Substitutions in an antibody against Nitrosopumilales multiubiquitin

A binder to this site on multiubiquitin from Nitrosopumilales faced a chemically mixed surface. Leucines, prolines and a phenylalanine lay among lysines and acidic residues, spread over strands, helix and loops. Covering nonpolar groups is generally favorable, but stripping water from their charged neighbors is costly unless the binder supplies suitable partners.

The target sequence was: MPDQSIPINILVNNKPFKAPKNPMTGREIKELADAPLNYLLVFVVKDPDPVAGGDDKIINDNDSIELKSGMRFRVVNPATFGW

The starting antibody Fv was: VH: QVQLVQSGAEVKKPGASVKVSCKASGYTFTFRWIGWFRQAPGQGLEWIGDIDSGNGETNYNEIFKGKATMTADTSTNTAYMELSSLRSEDTAVYYCSRDLTFTIFDYWGQGTLVTVSS VL: DIQMTQRPDSLSASVGDRVTMSCKSSQSLYDSDFDKNLVTWYQQKPGQPPKLLIYWASLRDSGVPDRFSGSGSGTDFTFTISSLQPEDIATYYCQNSYESPVTFGQGTKVEIK

Backbone model:
Amino acid sequence: MPDQSIPINILVNNKPFKAPKNPMTGREIKELADAPLNYLLVFVVKDPDPVAGGDDKIINDNDSIELKSGMRFRVVNPATFGW
Amino acid sequence: QVQLVQSGAEVKKPGASVKVSCKASGYTFTFRWIGWFRQAPGQGLEWIGDIDSGNGETNYNEIFKGKATMTADTSTNTAYMELSSLRSEDTAVYYCSRDLTFTIFDYWGQGTLVTVSS
Amino acid sequence: DIQMTQRPDSLSASVGDRVTMSCKSSQSLYDSDFDKNLVTWYQQKPGQPPKLLIYWASLRDSGVPDRFSGSGSGTDFTFTISSLQPEDIATYYCQNSYESPVTFGQGTKVEIK
Repeated sequence: MPDQSIPINILVNNKPFKAPKNPMTGREIKELADAPLNYLLVFVVKDPDPVAGGDDKIINDNDSIELKSGMRFRVVNPATFGW
Repeated sequence: QVQLVQSGAEVKKPGASVKVSCKASGYTFTFRWIGWFRQAPGQGLEWIGDIDSGNGETNYNEIFKGKATMTADTSTNTAYMELSSLRSEDTAVYYCSRDLTFTIFDYWGQGTLVTVSS
Repeated sequence: DIQMTQRPDSLSASVGDRVTMSCKSSQSLYDSDFDKNLVTWYQQKPGQPPKLLIYWASLRDSGVPDRFSGSGSGTDFTFTISSLQPEDIATYYCQNSYESPVTFGQGTKVEIK
């Protein structure tokens, strides 16, 4: 039996969004969040190893992302990114 | 900018039907659910149901099953809610609203007054 | 169904006052996956549609002034206006965003003395 009823919920700039499809591209995630398309989409990686580091990942507009509930994204102005 | 524009006020007799429209603009219509709400004069808000604008999937409040029918037209970015077998108790303002996620309704239509009188 | 109960039904306060109202749910609205309480607050002025102010108990919607805040957990939630302004005359509603059916509190009407 297909399990088609499980919702996938993500956070973009701390606002919750129900994913309308899965996978989604970076462009589609920005559209879902009503974000300017010229902003950068960043996947916030939770990594407890500060020495090895888990870096936040820039998601390009055409990158396809398999979504899971609880994933966190930031949409940032590229002029201020990297601070 | 996100807008939801509803059809105009209606006056109906008991037993008639009414279909309220909600035209969306300023966002990707198929990415969001639309919720429908009722507010009788001087009363609080009541959820009728919601519809996935992309695929037409619906959730109805049990008390509106058989009474309300929600549809969406992706070619016109318009959601509809039809009420059948109207009674005087159905006199209310009807709202559509965009579901951000998990029934957080962030943009609302202006409301449509439906008056049911004999 | 989750029942939402607001108190008080109405209140009257002066400009500049701190205003507080409560919303109690008949069961917990805590979502462990998000570590958030799924309660939403709306402002409704006469003749207007509701306006989203607060979601997930404490998060302000974009453009909502800082004087509006929410707090609480489990079944007990509070909405606060830190310094009441004349334009804040409205009825305020809490809403269950946790499960279907969507349910609202009966509203708290705020007036200026």

All structures here were predicted, and every change in binding was computed from them rather than measured. HC and LC mark the antibody's heavy and light chains, each numbered sequentially. Each trial was made on the best design so far, called the reference, and compared with it.

Trial 1, HC Phe31Met/Phe102Tyr, gave a poorer predicted binder than the starting design. It replaced a ring with a flexible chain in CDR-H1 and added a hydroxyl in CDR-H3. Neither design could be placed reliably on the target, so contacts could not explain the result.

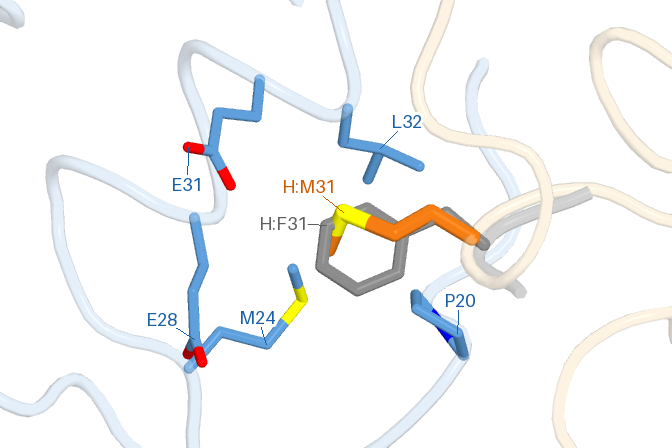
HC Phe31Met is shown with the old side chain gray, the new one orange, and target Pro20, Met24, Glu28, Glu31 and Leu32 blue. These views use one predicted model apiece and draw its polar contacts as dashes; the text counts only contacts that most of the models share.

Trial 2 combined HC Leu100Phe/LC Phe34Asn, and predicted binding was weaker. CDR-H3 gained an aromatic ring while CDR-L1 lost one. The binding geometry remained uncertain, and neither substitution could be singled out.

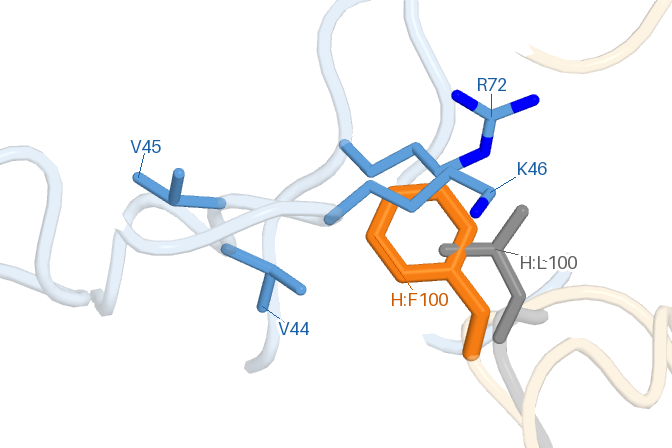
HC Leu100Phe is shown with target Val44, Val45, Lys46 and Arg72, the old binder laid onto the new pose.

In trial 3, HC Thr101Asp weakened predicted binding. It put a negative charge in CDR-H3, but with no dependable model of either complex, the surroundings of that charge were unknown.

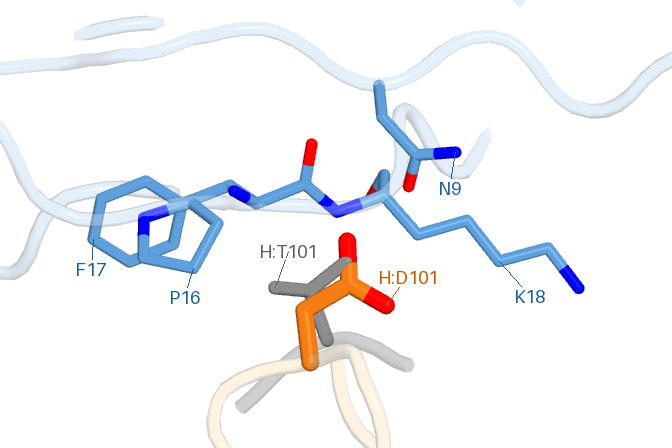
HC Thr101Asp is shown with target Asn9, Pro16, Phe17 and Lys18.

Trial 4, HC Leu100Thr, produced a far better predicted binder and became the reference. The antibody now had a well-defined placement, with HC Thr100 in CDR-H3 resting against Phe17 on a target strand. Threonine is shorter than leucine and carries a hydroxyl, so it may have fitted more easily beside the strand's polar backbone.

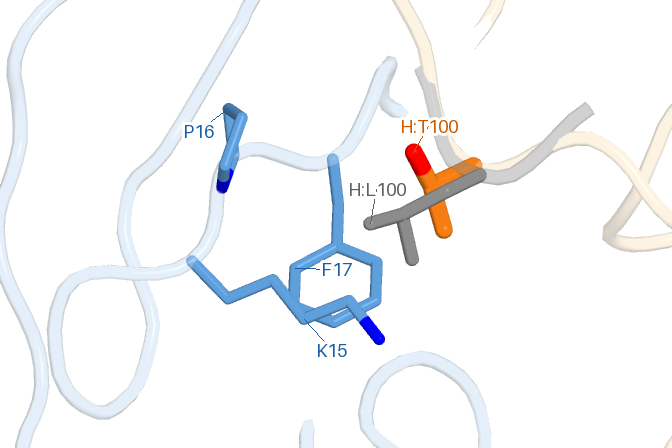
HC Leu100Thr is shown with target Lys15, Pro16 and Phe17.

With HC Thr28Ile/Thr100Leu in trial 5, predicted binding was far weaker. HC Thr28 in CDR-H1 had only grazed target Glu31, while HC Thr100 had lain against target Phe17, and the variant could not be positioned with confidence. Undoing trial 4 was probably enough to explain this, although the isoleucine's effect was not isolated.

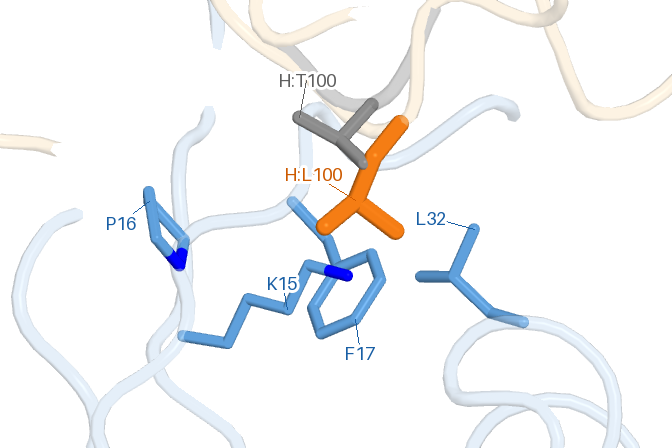
HC Thr100Leu is shown with target Lys15, Pro16, Phe17 and Leu32, the variant laid onto the earlier pose.

Trial 6, HC Phe105Tyr/LC Asp33Glu, gave a better predicted binder, and both substitutions were carried forward. Neither ring at HC position 105 in CDR-H3 made a consistent target contact. In CDR-L1, glutamate, one methylene longer than aspartate, just reached target Ser69, where the aspartate had had no steady partner. So light a contact did not clearly explain the gain, and the credit could not be divided.

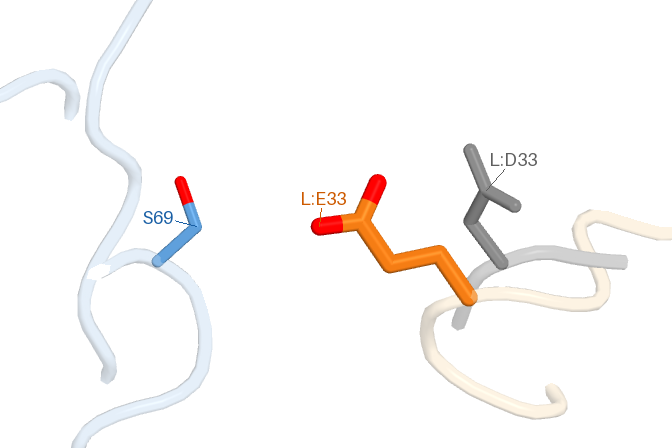
LC Asp33Glu is shown with target Ser69.

In trial 7, HC Tyr27Arg made predicted binding much weaker. The CDR-H1 tyrosine had only brushed target Asp34. An arginine near that acid might have seemed attractive, yet the complex became uncertain. The ring may have supported the shape of its own loop, since its target contact explained little.

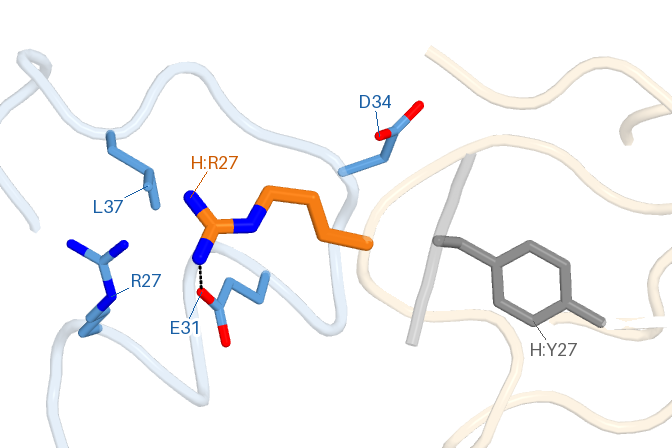
HC Tyr27Arg is shown with target Arg27, Glu31, Asp34 and Leu37.

Trial 8, HC Thr101Arg, left predicted binding about the same and was not kept. Like the threonine, the arginine lay against target Lys18, but it brought two positive charges together. Elsewhere, HC Thr28 gained a hydrogen bond to target Glu31, and HC Phe31 and HC Asp106 gained packing against target Lys21 and Lys15, respectively. These additions may have offset the repulsion.

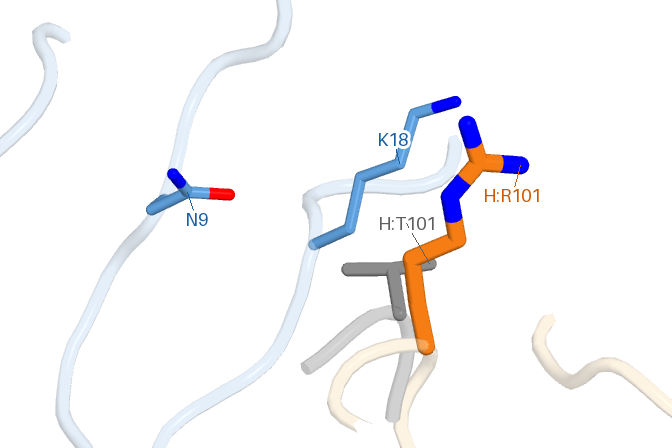
HC Thr101Arg is shown with target Asn9 and Lys18.

Trial 9 paired HC Phe31Leu/LC Tyr55Asp and yielded a far poorer predicted binder. The leucine kept the phenylalanine's contacts with target Pro20, Glu28 and Leu32, but traded target Met24 for Glu31. LC Tyr55, a framework residue, had hydrogen-bonded to the backbone of target Asn14 and covered target Lys15 and Pro16, whereas the short aspartate made no lasting contact. The salt bridge from HC Asp106 to target Lys15 also disappeared, as did a backbone hydrogen bond between HC Thr100 and target Lys18. New contacts with target Asn9 and Glu31 apparently did not compensate. Losing the tyrosine looked more disruptive, but neither substitution was tested alone.

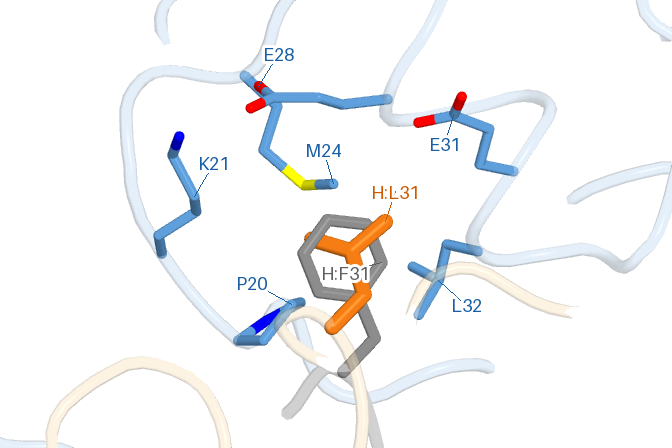
HC Phe31Leu is shown with target Pro20, Met24, Glu28, Glu31 and Leu32.

In trial 10, HC Phe102Thr strengthened predicted binding and joined the reference. The phenylalanine had leaned on target Asn9 and Pro16, while the threonine scarcely reached target Lys18. Its neighbors, however, engaged differently. HC Thr100 gained packing against target Lys15 and a hydrogen bond to the backbone of target Pro16, and HC Thr101 shifted from target Lys18 to Pro16. Removing the bulky ring plausibly let CDR-H3 settle along the strand, an effect that inspecting only the substituted residue would have missed.

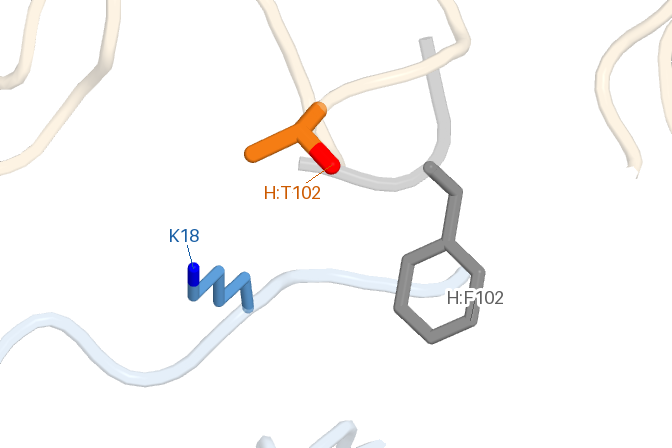
HC Phe102Thr is shown with target Lys18, the old binder laid onto the new pose.

Trial 11, HC Arg32Ala, gave a much poorer predicted binder. This CDR-H1 arginine had pressed against target Phe17, hydrogen-bonded to the backbone of target Leu32 and formed a salt bridge with target Asp34. Alanine offered neither the reach nor the charge, which probably explained why no reliable complex emerged.

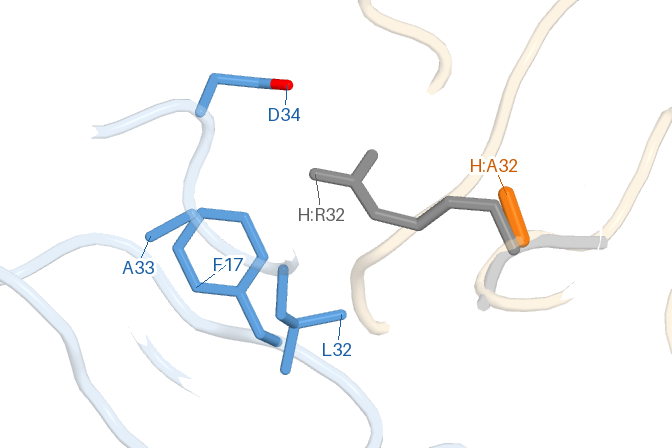
HC Arg32Ala is shown with target Phe17, Leu32, Ala33 and Asp34.

With HC Asp106Ile/LC Tyr55Pro in trial 12, predicted binding was far weaker. Both original residues had engaged target Lys15, the CDR-H3 aspartate through its charge and the tyrosine through packing. Isoleucine could not form a salt bridge, and proline lacked the aromatic ring and hydroxyl. Either change could have caused the resulting uncertainty in placement.

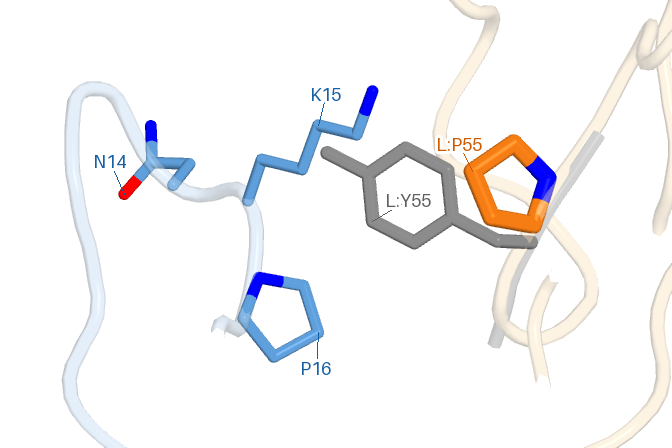
LC Tyr55Pro is shown with target Asn14, Lys15 and Pro16, the variant laid onto the earlier pose.

In trial 13, HC Arg32Phe greatly weakened predicted binding and left no trustworthy geometry. A ring could in principle have covered target Phe17, but could not replace the arginine's bonds to target Leu32 and Asp34. Together with the alanine result, this suggested that the position needed polar chemistry as well as bulk.

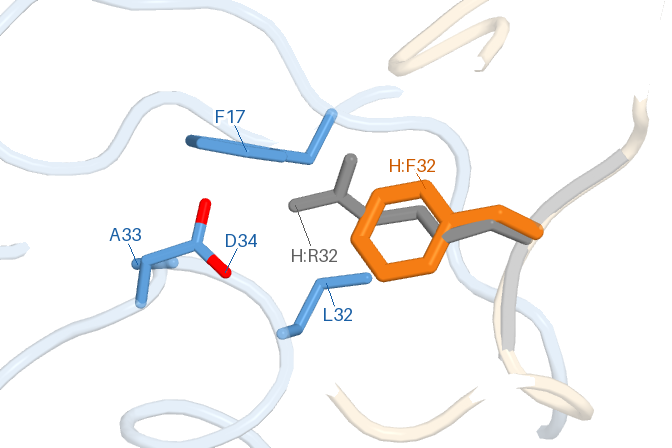
HC Arg32Phe is shown with target Phe17, Leu32, Ala33 and Asp34.

Trial 14, HC Thr101Met, produced a poorer predicted binder. Methionine retained the threonine's packing against target Pro16 and Phe17 and also reached target Asn9. However, LC Glu33 lost a hydrogen bond to target Ser69, and LC Phe34 lost contact with target Leu11 and Gly70. The longer side chain seemed to gain its local contact at the light chain's expense.

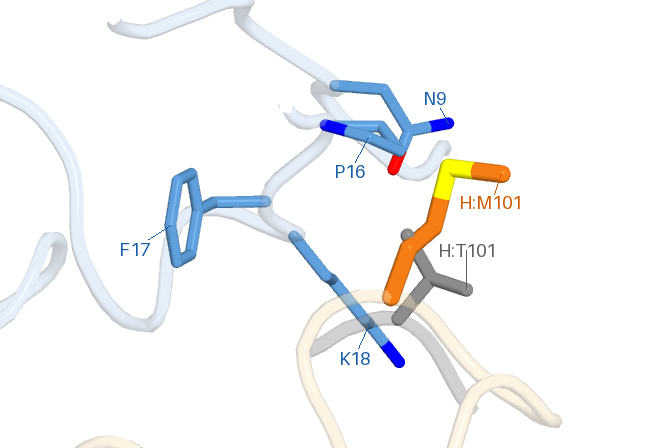
HC Thr101Met is shown with target Asn9, Pro16, Phe17 and Lys18.

After HC Asp106Thr in trial 15, predicted binding was much weaker. The aspartate had paired with target Lys15 while sitting near the like charge of target Asp34. Neutral threonine removed both the attraction and the repulsion, and the antibody no longer had a clear placement, suggesting that the salt bridge mattered more.

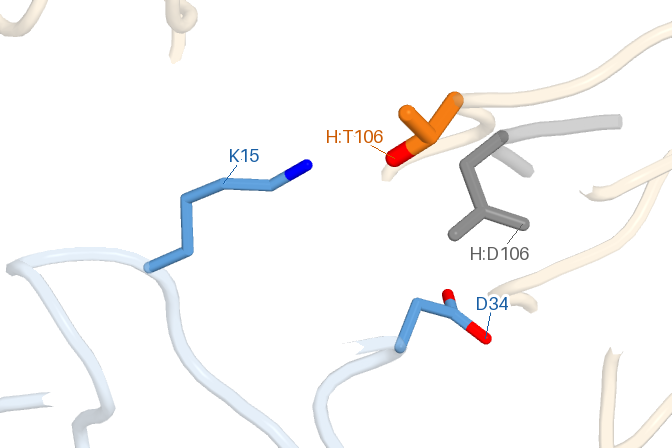
HC Asp106Thr is shown with target Lys15 and Asp34.

Trial 16, HC Arg98Lys, gave a far poorer predicted binder. The arginine, at the base of CDR-H3, had formed a salt bridge with target Asp34. Lysine preserved the charge, yet the complex became uncertain. Arginine's longer reach, or the hydrogen-bonding geometry of its flat guanidinium group, was probably important.

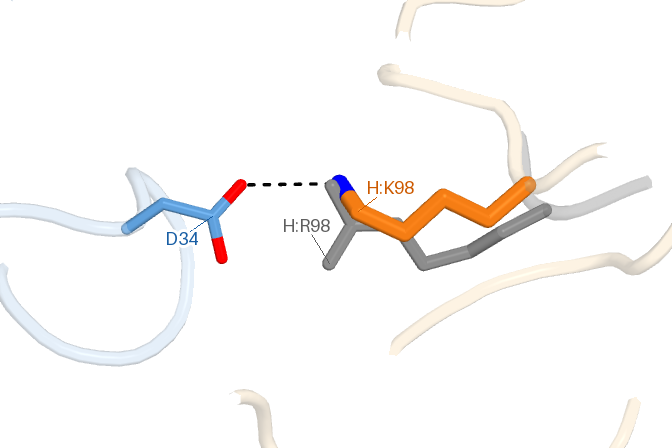
HC Arg98Lys is shown with target Asp34.

In trial 17, HC Thr30Ile made predicted binding far weaker. This CDR-H1 threonine had only skimmed target Pro20, and the variant could not be placed reliably. The contacts did not account for so large an effect.

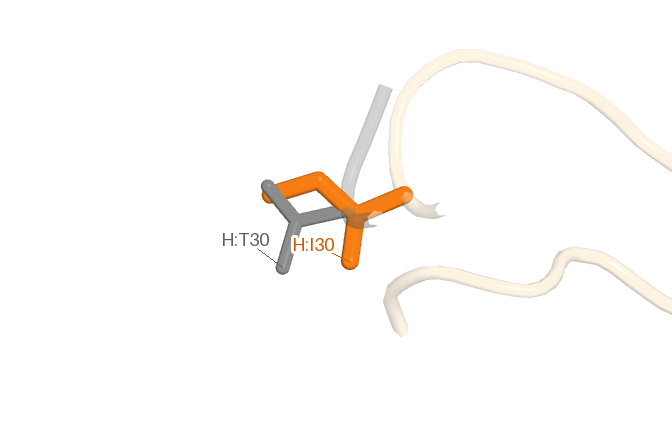
HC Thr30Ile is shown with no target residue close enough to draw.

Trial 18, HC Thr100Leu, yielded a poorer predicted binder. Leucine still lay against target Lys15 and Phe17, but the hydrogen bonds to the backbone of target Pro16 and Lys18 were gone. Although HC Thr101 gained a hydrogen bond to target Asn9, HC Asp106 lost its salt bridge and LC Phe34 left target Leu11 and Gly70. This supported the inference from trial 4 that a small polar residue suited the strand better.

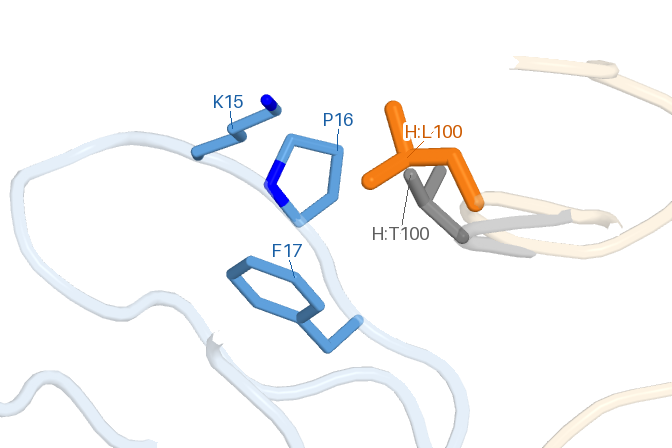
HC Thr100Leu is shown with target Lys15, Pro16 and Phe17.

The best design was therefore the reference from trial 10, carrying HC Leu100Thr/Phe102Thr/Phe105Tyr and LC Asp33Glu. It was a far better predicted binder than the start, with a confidently modelled interface.

Its sequence was: VH: QVQLVQSGAEVKKPGASVKVSCKASGYTFTFRWIGWFRQAPGQGLEWIGDIDSGNGETNYNEIFKGKATMTADTSTNTAYMELSSLRSEDTAVYYCSRDTTTTIYDYWGQGTLVTVSS VL: DIQMTQRPDSLSASVGDRVTMSCKSSQSLYDSEFDKNLVTWYQQKPGQPPKLLIYWASLRDSGVPDRFSGSGSGTDFTFTISSLQPEDIATYYCQNSYESPVTFGQGTKVEIK

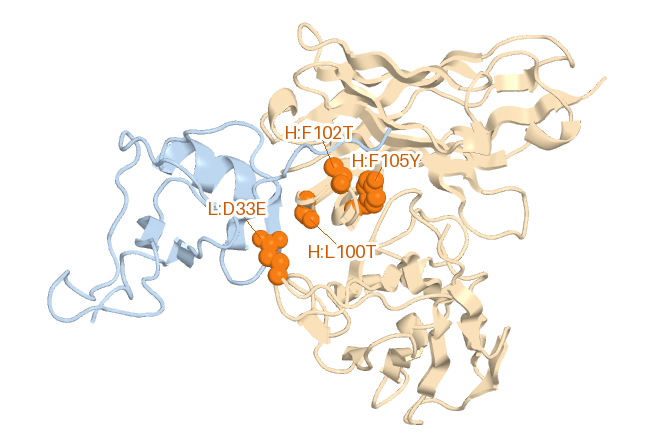
The whole final complex is shown with the target pale blue, the binder pale orange and the side chains that differ from the start as orange spheres.

The predictions favored a CDR-H3 lying closely along the target strand from Lys15 to Lys18. Threonine at HC position 100 combined packing with hydrogen bonding to the target backbone, and threonines also suited HC positions 101 and 102. Around this core, they favored arginines at HC positions 32 and 98 for target Asp34, and aspartate at HC position 106 for target Lys15. The rings of HC Phe31, LC Phe34, LC Tyr55 and LC Trp56 covered the surrounding surface, while LC Glu33 bonded to target Ser69 and LC Asp61 paired with target Lys15, although none of these was tested alone.

The predictions disfavored larger nonpolar side chains at HC positions 100 to 102, removal of the heavy chain's salt bridges, and even lysine in place of HC Arg98. They also favored keeping HC Tyr27 and HC Thr30, however little those residues touched the target.